A lysine stands out at this site on the zinc-binding dehydrogenase from Priestia: a positive charge on a strand, amid largely hydrophobic surfaces. Every structure and binding outcome described here was computed, and none was measured.

Target sequence: MQTILIHGGAGGVGGFGVQLAKNAGKIVFSTASAHNHEYVKSLGADYVIDYREENVVEKVLELTNGRGVAAVLDTVSAKNATDSLDMIAYRGHLAHIAGAPDYTKVKPFTKVISYHEVALNAAHYIDDMIAQADLAKMGDELLALVAEKKVAPMIERIISLKEVPSALEELSKRHVKGKIIAEIK

Starting minibinder, 64 residues: LRIYDVKIFKFGDFLLIFVRYKNDDGEDGSASLLFAPKDRRLVLSNDDDFAFDFALLAFFRRFR

Predicted structure:
């Protein structure tokens, strides 16, 4: 049974990550503030660690008998991605979307870590048609999971089409958590 | 609010719409809009959030 840690399980990306990992049959670790632990567990997390009260790496190693987790998804920062290397097991994986870790921290041919950077904007900048088509296919798969109710969307509210301009104002000011859906009648 | 750039991509049975705009304070904004014509719905999110949802799906494809 493989273990995975999703940083920031109460966030938009992290919340989908927790659900997807649980649906794939993984043992799911996540990090979140204590007041979000019940919510993150409700998404499927088996263990939720309060990064403000505990050392995440030490706790993960304790819970995995020193081996660490098979994969980490970092959604937080380059520093957090770097720090996460200490809890990744032999031949483990680090996926990072909020900044590159220090790639020199783990000496080559020791832990044999695979690094996965994610840069969706790059496919548009270099006009890579194969990458753009693959992004479309991945989006179809995620939306199908939501439509089949296998993944719960994180919806803040539902609005009318007339309210879209004011919703865009809120989005530009970072006042929206989750997604807004406009219904077109 | 003033929209100054729009990019539209076909996305299966959906349209993915990226917009760039000036908000009422004159600051730049961007958003991803997913149009679901079958459901008659438009999903609005920050550009980064929607892009990260796709990145997450790619991650789980590879880590299977």

In the starting model, that lysine, Lys179, formed a salt bridge with Asp53 on the binder's helix. The binder's fourth strand paired with the target backbone from Ile180 to Ile184. Each round made swaps in the running best, initially this design.

## Round 1: Positions 23, 31, 35 and 51

Due to swapping asparagine 23 to histidine, alanine 31 to glutamine, phenylalanine 35 to glutamate and alanine 51 to glutamine, the predicted interaction was undermined. Binder Asn23 had hydrogen-bonded to target Ser172, while Phe35 and Ala51 had rested against target Ile184 and Leu120. Polar replacements may suit those greasy partners poorly, but the variant could not be placed reliably, and it was dropped.

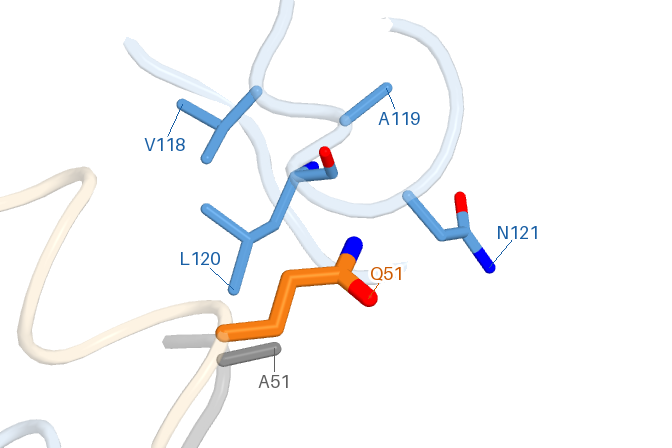
Alanine 51 to glutamine, with the old side chain gray, the new one orange, and target Val118, Ala119, Leu120 and Asn121 blue. Here and below, any dashes link polar atoms that lie close in one sampled model; the text follows the consensus of the predictions, so the two can differ.

## Round 2: Positions 11, 21, 40 and 45

With the running best as the baseline, swapping phenylalanine 11 to tryptophan, tyrosine 21 to lysine, arginine 40 to glutamine and serine 45 to arginine lowered predicted affinity. Among these strand residues, Tyr21 had packed against target Leu168 and Ser172 and hydrogen-bonded to their backbone. Losing it was a plausible cost, though no trustworthy pose emerged to show this.

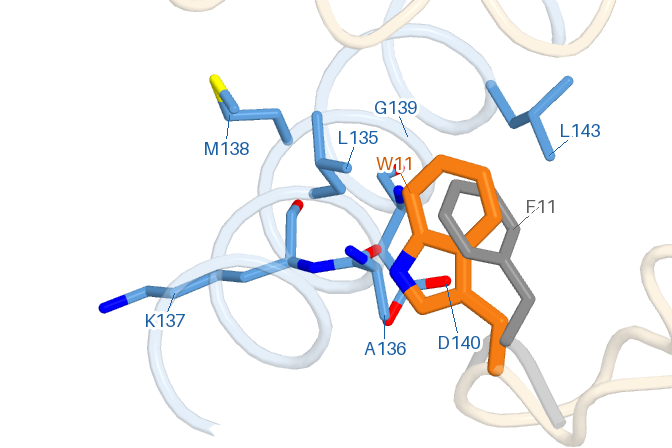
Phenylalanine 11 to tryptophan, laid onto the earlier pose, near target Leu135, Ala136, Gly139 and Leu143.

## Round 3: Position 49

Where aspartate 49 was swapped to asparagine, modelled affinity was preserved. Both versions of this helix residue only grazed target Val13 and Lys179, so the aspartate's charge was probably contributing little. The starting design stayed.

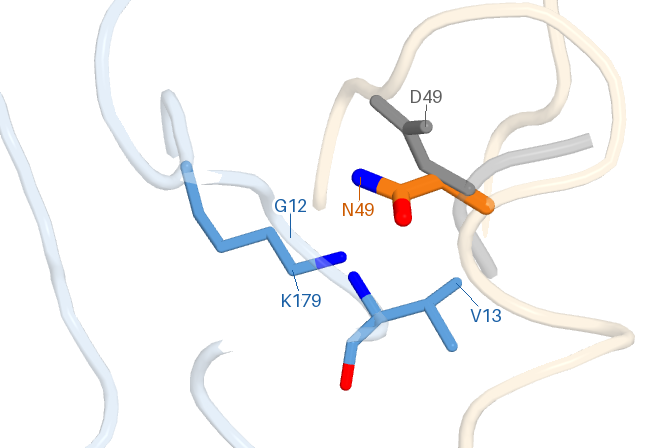
Aspartate 49 to asparagine, beside target Gly12, Val13 and Lys179.

## Round 4: Position 52

What swapping phenylalanine 52 to threonine did to predicted binding was leave it about as it was. From the binder's helix, threonine met target Val13 and Ile97 just as the ring had, suggesting that this patch did not need an aromatic partner. The swap was not kept.

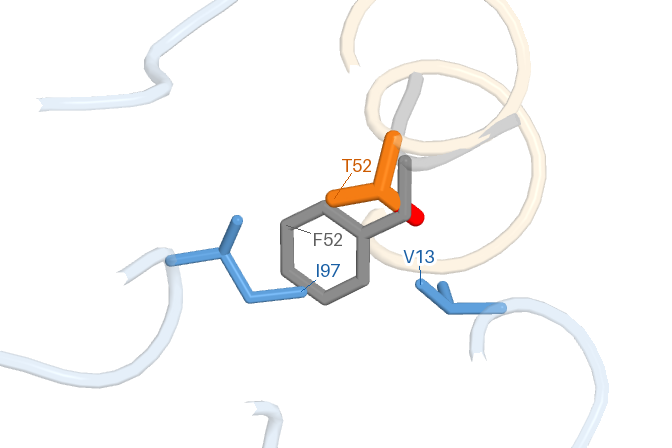
Phenylalanine 52 to threonine, beside target Val13 and Ile97.

## Round 5: Position 46

The asparagine 46 to glutamine variant was predicted to bind far better, and became the running best. On the fourth strand, asparagine had merely brushed target Leu171 and Arg174. Glutamine hydrogen-bonded to the Leu171 backbone and lay against Arg174, presumably because its extra methylene brought the amide within reach. Its neighbours engaged too: binder Ser45 gained a hydrogen bond to target Lys179, and binder Asp47 a salt bridge with Arg174.

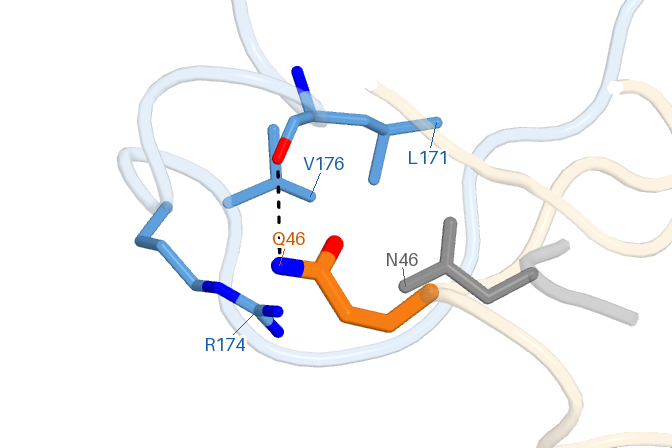
Asparagine 46 to glutamine, with target Leu171, Arg174 and Val176.

## Round 6: Positions 40, 53 and 58

Due to swapping arginine 40 to isoleucine, aspartate 53 to glutamate and alanine 58 to valine, the computed interaction was weakened. Binder Ile40 kept the strand pairing with target Ile184 but lost the arginine's additional hydrogen bond to that backbone. On the helix, Glu53 still bridged to target Lys179 and Val58 still touched target Met138. These modest changes did not clearly explain the result, and the set was discarded.

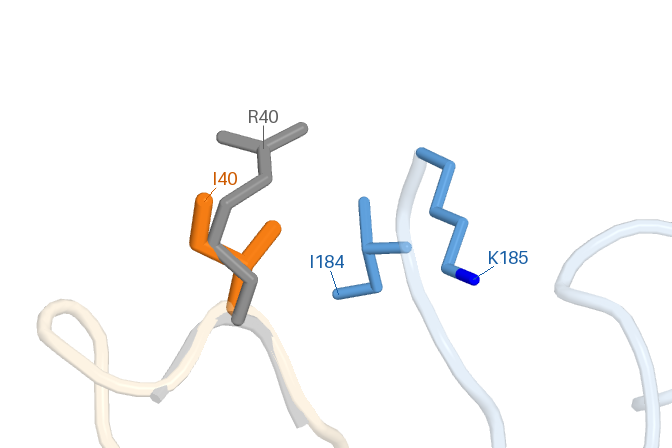
Arginine 40 to isoleucine, beside target Ile184 and Lys185.

## Round 7: Positions 53, 55 and 56

Against the running best, swapping aspartate 53 to glutamine, alanine 55 to serine and leucine 56 to valine lowered expected affinity. In the binder's helix, neutral Gln53 lost the salt bridge to target Lys179, and the shorter Val56 kept target Leu73 but let go of Val13 and Phe16. Ser55 gained a hydrogen bond to the backbone of target Leu120, while binder Gln46 lost its bond to Leu171. The missing charge was a reasonable suspect, though it was not tested alone.

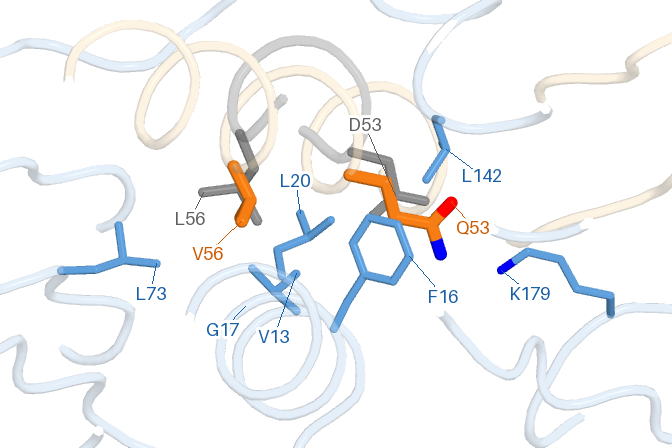
Leucine 56 to valine and aspartate 53 to glutamine, with target Val13, Phe16, Leu73 and Lys179.

## Round 8: Positions 40, 41, 49 and 52

Where arginine 40 went to lysine, arginine 41 to leucine, aspartate 49 to glutamate and phenylalanine 52 to aspartate, predicted affinity climbed. All four were carried forward. Binder Glu49 made a salt bridge to target Lys179 that the shorter aspartate had not, a plausible contributor, although the credit could not be divided. Lys40 maintained the pairing with target Ile184, Leu41 traded a salt bridge with target Glu183 for packing, and Asp52 still touched target Val13 and Ile97.

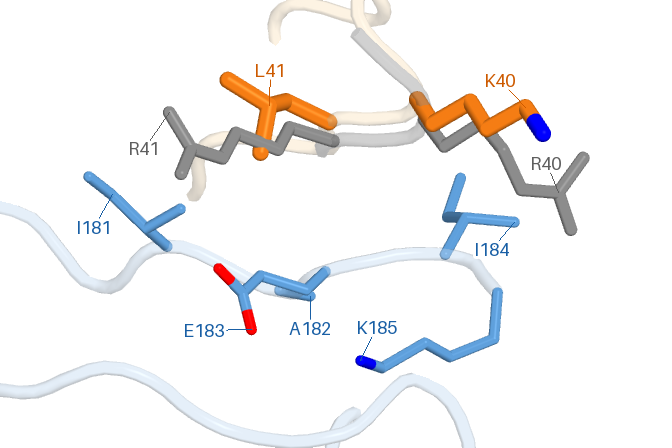
Arginine 40 to lysine and arginine 41 to leucine, along target Ile181 through Lys185.

## Round 9: Positions 21, 22 and 36

What swapping tyrosine 21 to glutamate, lysine 22 to isoleucine and alanine 36 to glutamine did to modelled binding was weaken it greatly. On the second strand, Glu21 retained none of the tyrosine's hold on target Leu168 and Ser172, and binder Leu1 came away from the same helix. Position 22 had no lasting contact either way, and Gln36 only skimmed target Leu143. Losing the tyrosine, which offers both a ring and a hydrogen-bond donor, seemed the likeliest cause.

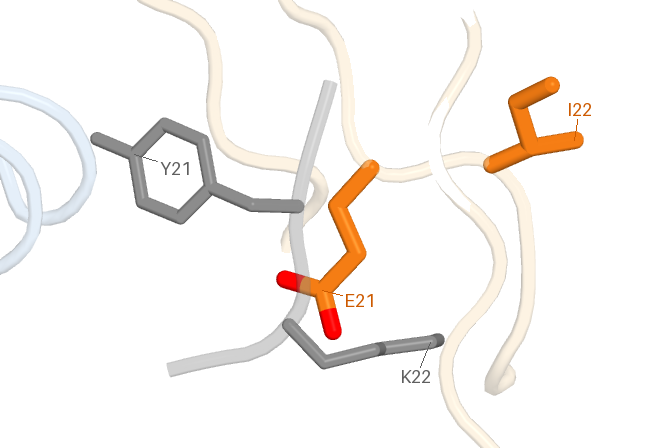
Tyrosine 21 to glutamate and lysine 22 to isoleucine, with the old binder laid onto the new pose and no target residue near enough to draw.

## Round 10: Positions 11, 44 and 55

The variant swapping phenylalanine 11 to leucine, leucine 44 to alanine and alanine 55 to arginine was predicted to bind far worse. Binder Ala44 kept its backbone pairing with target Ile180 but vacated the hydrophobic cluster of Val164, Leu168, Leu171 and Ile180. Arg55 put a long, charged side chain against target Val118 and Ala119, and binder Glu49 lost its salt bridge. Any of these could have hurt, whereas Leu11 preserved the contacts with target Leu135 and Ala136.

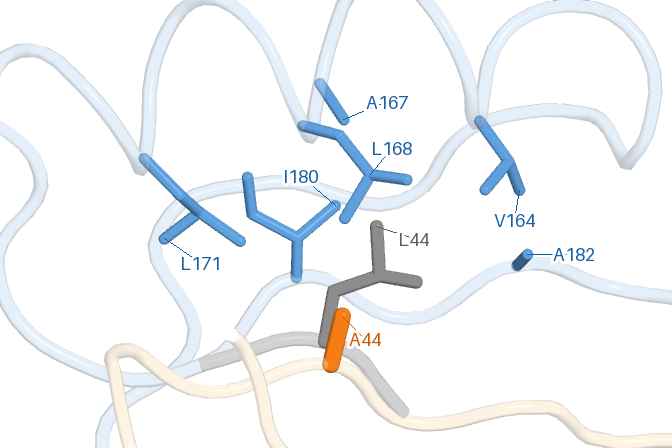
Leucine 44 to alanine, among target Val164, Leu168, Leu171 and Ile180.

## Round 11: Positions 11, 53 and 57

Due to swapping phenylalanine 11 to methionine, aspartate 53 to glutamate and leucine 57 to phenylalanine, the predicted interaction was reinforced, giving a new running best. Binder Leu57 had touched target Met138 and Leu142; the broader ring also reached Phe16, Leu20, Glu141 and Leu145. Glu53 held the bridge to target Lys179 and added Val13, while Met11 kept target Leu135 but lost Ala136. Better filling between the target's helices was an attractive explanation, though no swap was isolated. Glutamate 53 had also appeared in round 6, so that setback did not rule it out.

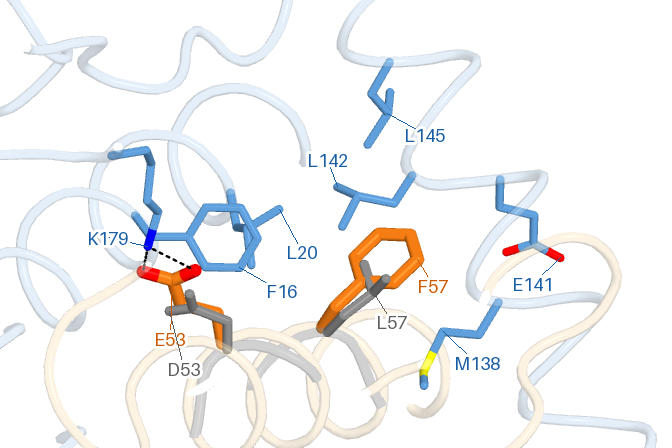
Leucine 57 to phenylalanine and aspartate 53 to glutamate, with target Phe16, Leu20, Met138, Leu142, Leu145 and Lys179.

## Round 12: Positions 16, 46 and 53

Relative to the running best, swapping leucine 16 to glycine, glutamine 46 to tyrosine and glutamate 53 to glutamine lowered computed affinity. Binder Tyr46 hydrogen-bonded to target Arg174 but gave up the bond to the Leu171 backbone. Gln53 reduced the salt bridge with target Lys179 to a hydrogen bond, and added another to the Gly12 backbone. These were apparently poor trades, or else glycine loosened the binder's second strand.

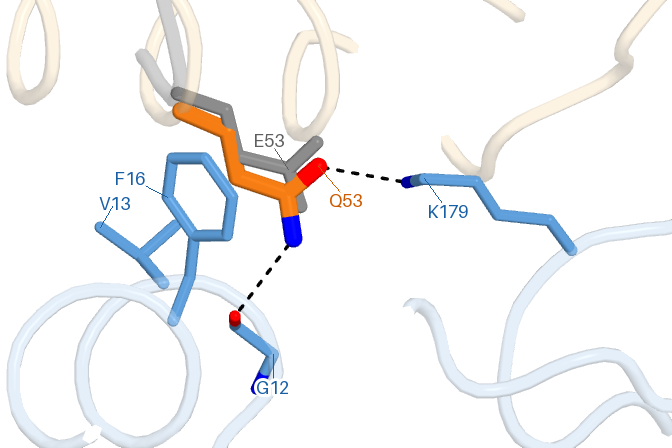
Glutamate 53 to glutamine, with target Gly12, Val13, Phe16 and Lys179.

## Round 13: Position 6

Where valine 6 was swapped to threonine, predicted affinity held about level. Neither side chain engaged the target consistently from the first strand, which probably explains the tolerance. Valine stayed.

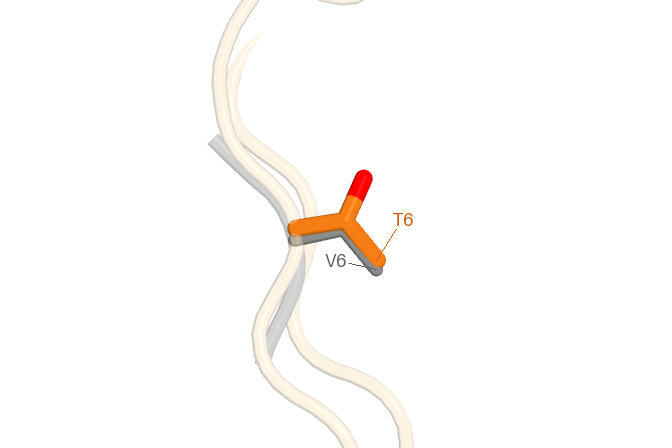
Valine 6 to threonine, with no target residue near enough to draw.

## Round 14: Positions 9, 40 and 42

What swapping phenylalanine 9 to leucine, lysine 40 to tyrosine and leucine 42 to tryptophan did to expected binding was weaken it. The backbone pairing survived, but Trp42 took over packing against target Ile184 from position 40, and binder Val43 and Leu44 lost target Ile181 and Val164, respectively. Leu9 exchanged target Ala122 and Ile126 for Leu120, His124 and Leu135. Bulky rings may have disturbed the fourth strand's fit, though the shift at position 9 could also have mattered.

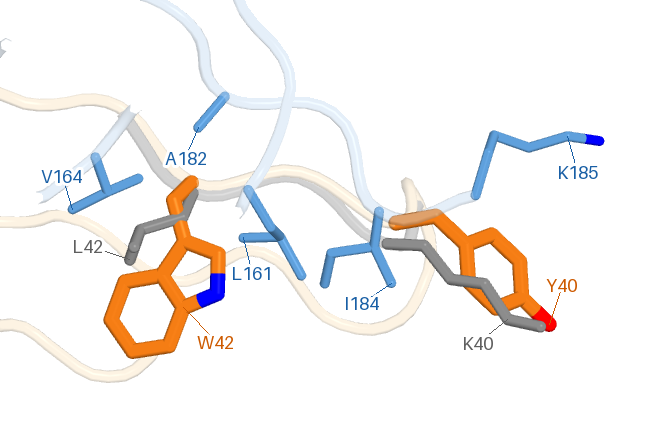
Leucine 42 to tryptophan and lysine 40 to tyrosine, near target Val164, Ala182 and Ile184.

## Round 15: Position 56

The leucine 56 to valine variant was predicted to bind about equally, and was not kept. The smaller helix residue retained target Leu73 while losing Leu20 and Val118. That tolerance suggested the other swaps mattered more in round 7, although the surrounding binder had since changed.

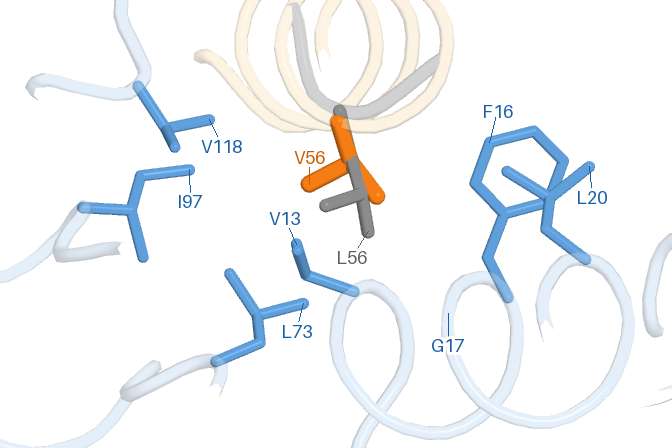
Leucine 56 to valine, with target Phe16, Leu20, Leu73 and Val118.

## Round 16: Position 58

With alanine 58 swapped to glutamate, the modelled interaction was essentially undisturbed. Glutamate reached from the helix to target Met138, which alanine had scarcely met, while binder Phe54 lost its contact there. The changes may have cancelled, and alanine stayed.

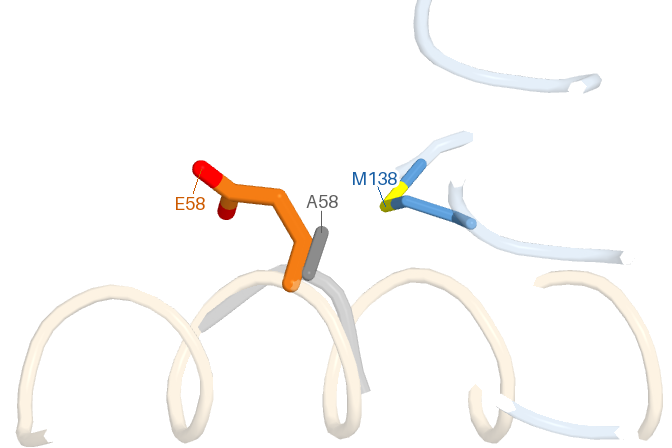
Alanine 58 to glutamate, beside target Met138.

## What this target wants

The overall best was the round 11 design, combining the swaps of rounds 5, 8 and 11. It was predicted to bind far better than the start, with a confidently modelled interface.

Final sequence: LRIYDVKIFKMGDFLLIFVRYKNDDGEDGSASLLFAPKDKLLVLSQDDEFADEFALFAFFRRFR

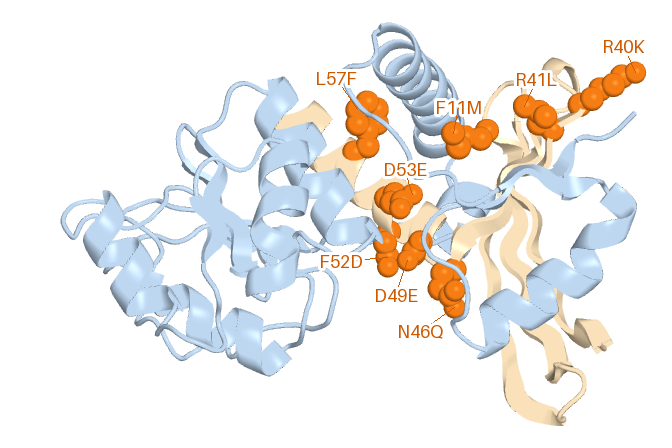
The whole final complex, target pale blue and binder pale orange, with side chains that differ from the start as orange spheres.

The predictions favor a binder strand paired with target Ile180 to Ile184, carrying a leucine at 44 to fill the adjacent hydrophobic cluster and a glutamine at 46 to reach the backbone of target Leu171. That glutamine was the only gain traced to a single swap. On the weaker evidence of grouped swaps, they also favor glutamates at binder 49 and 53 around target Lys179, phenylalanine at 57 between the target's helices, and tyrosine at 21 against target Leu168 and Ser172.

Binder positions 6, 52, 56 and 58 tolerated the single swaps tried. The changes to avoid, each seen only in combination, were neutralizing 53, shrinking 44, putting a charge at 21 or 55, and crowding the pairing strand with large aromatic rings.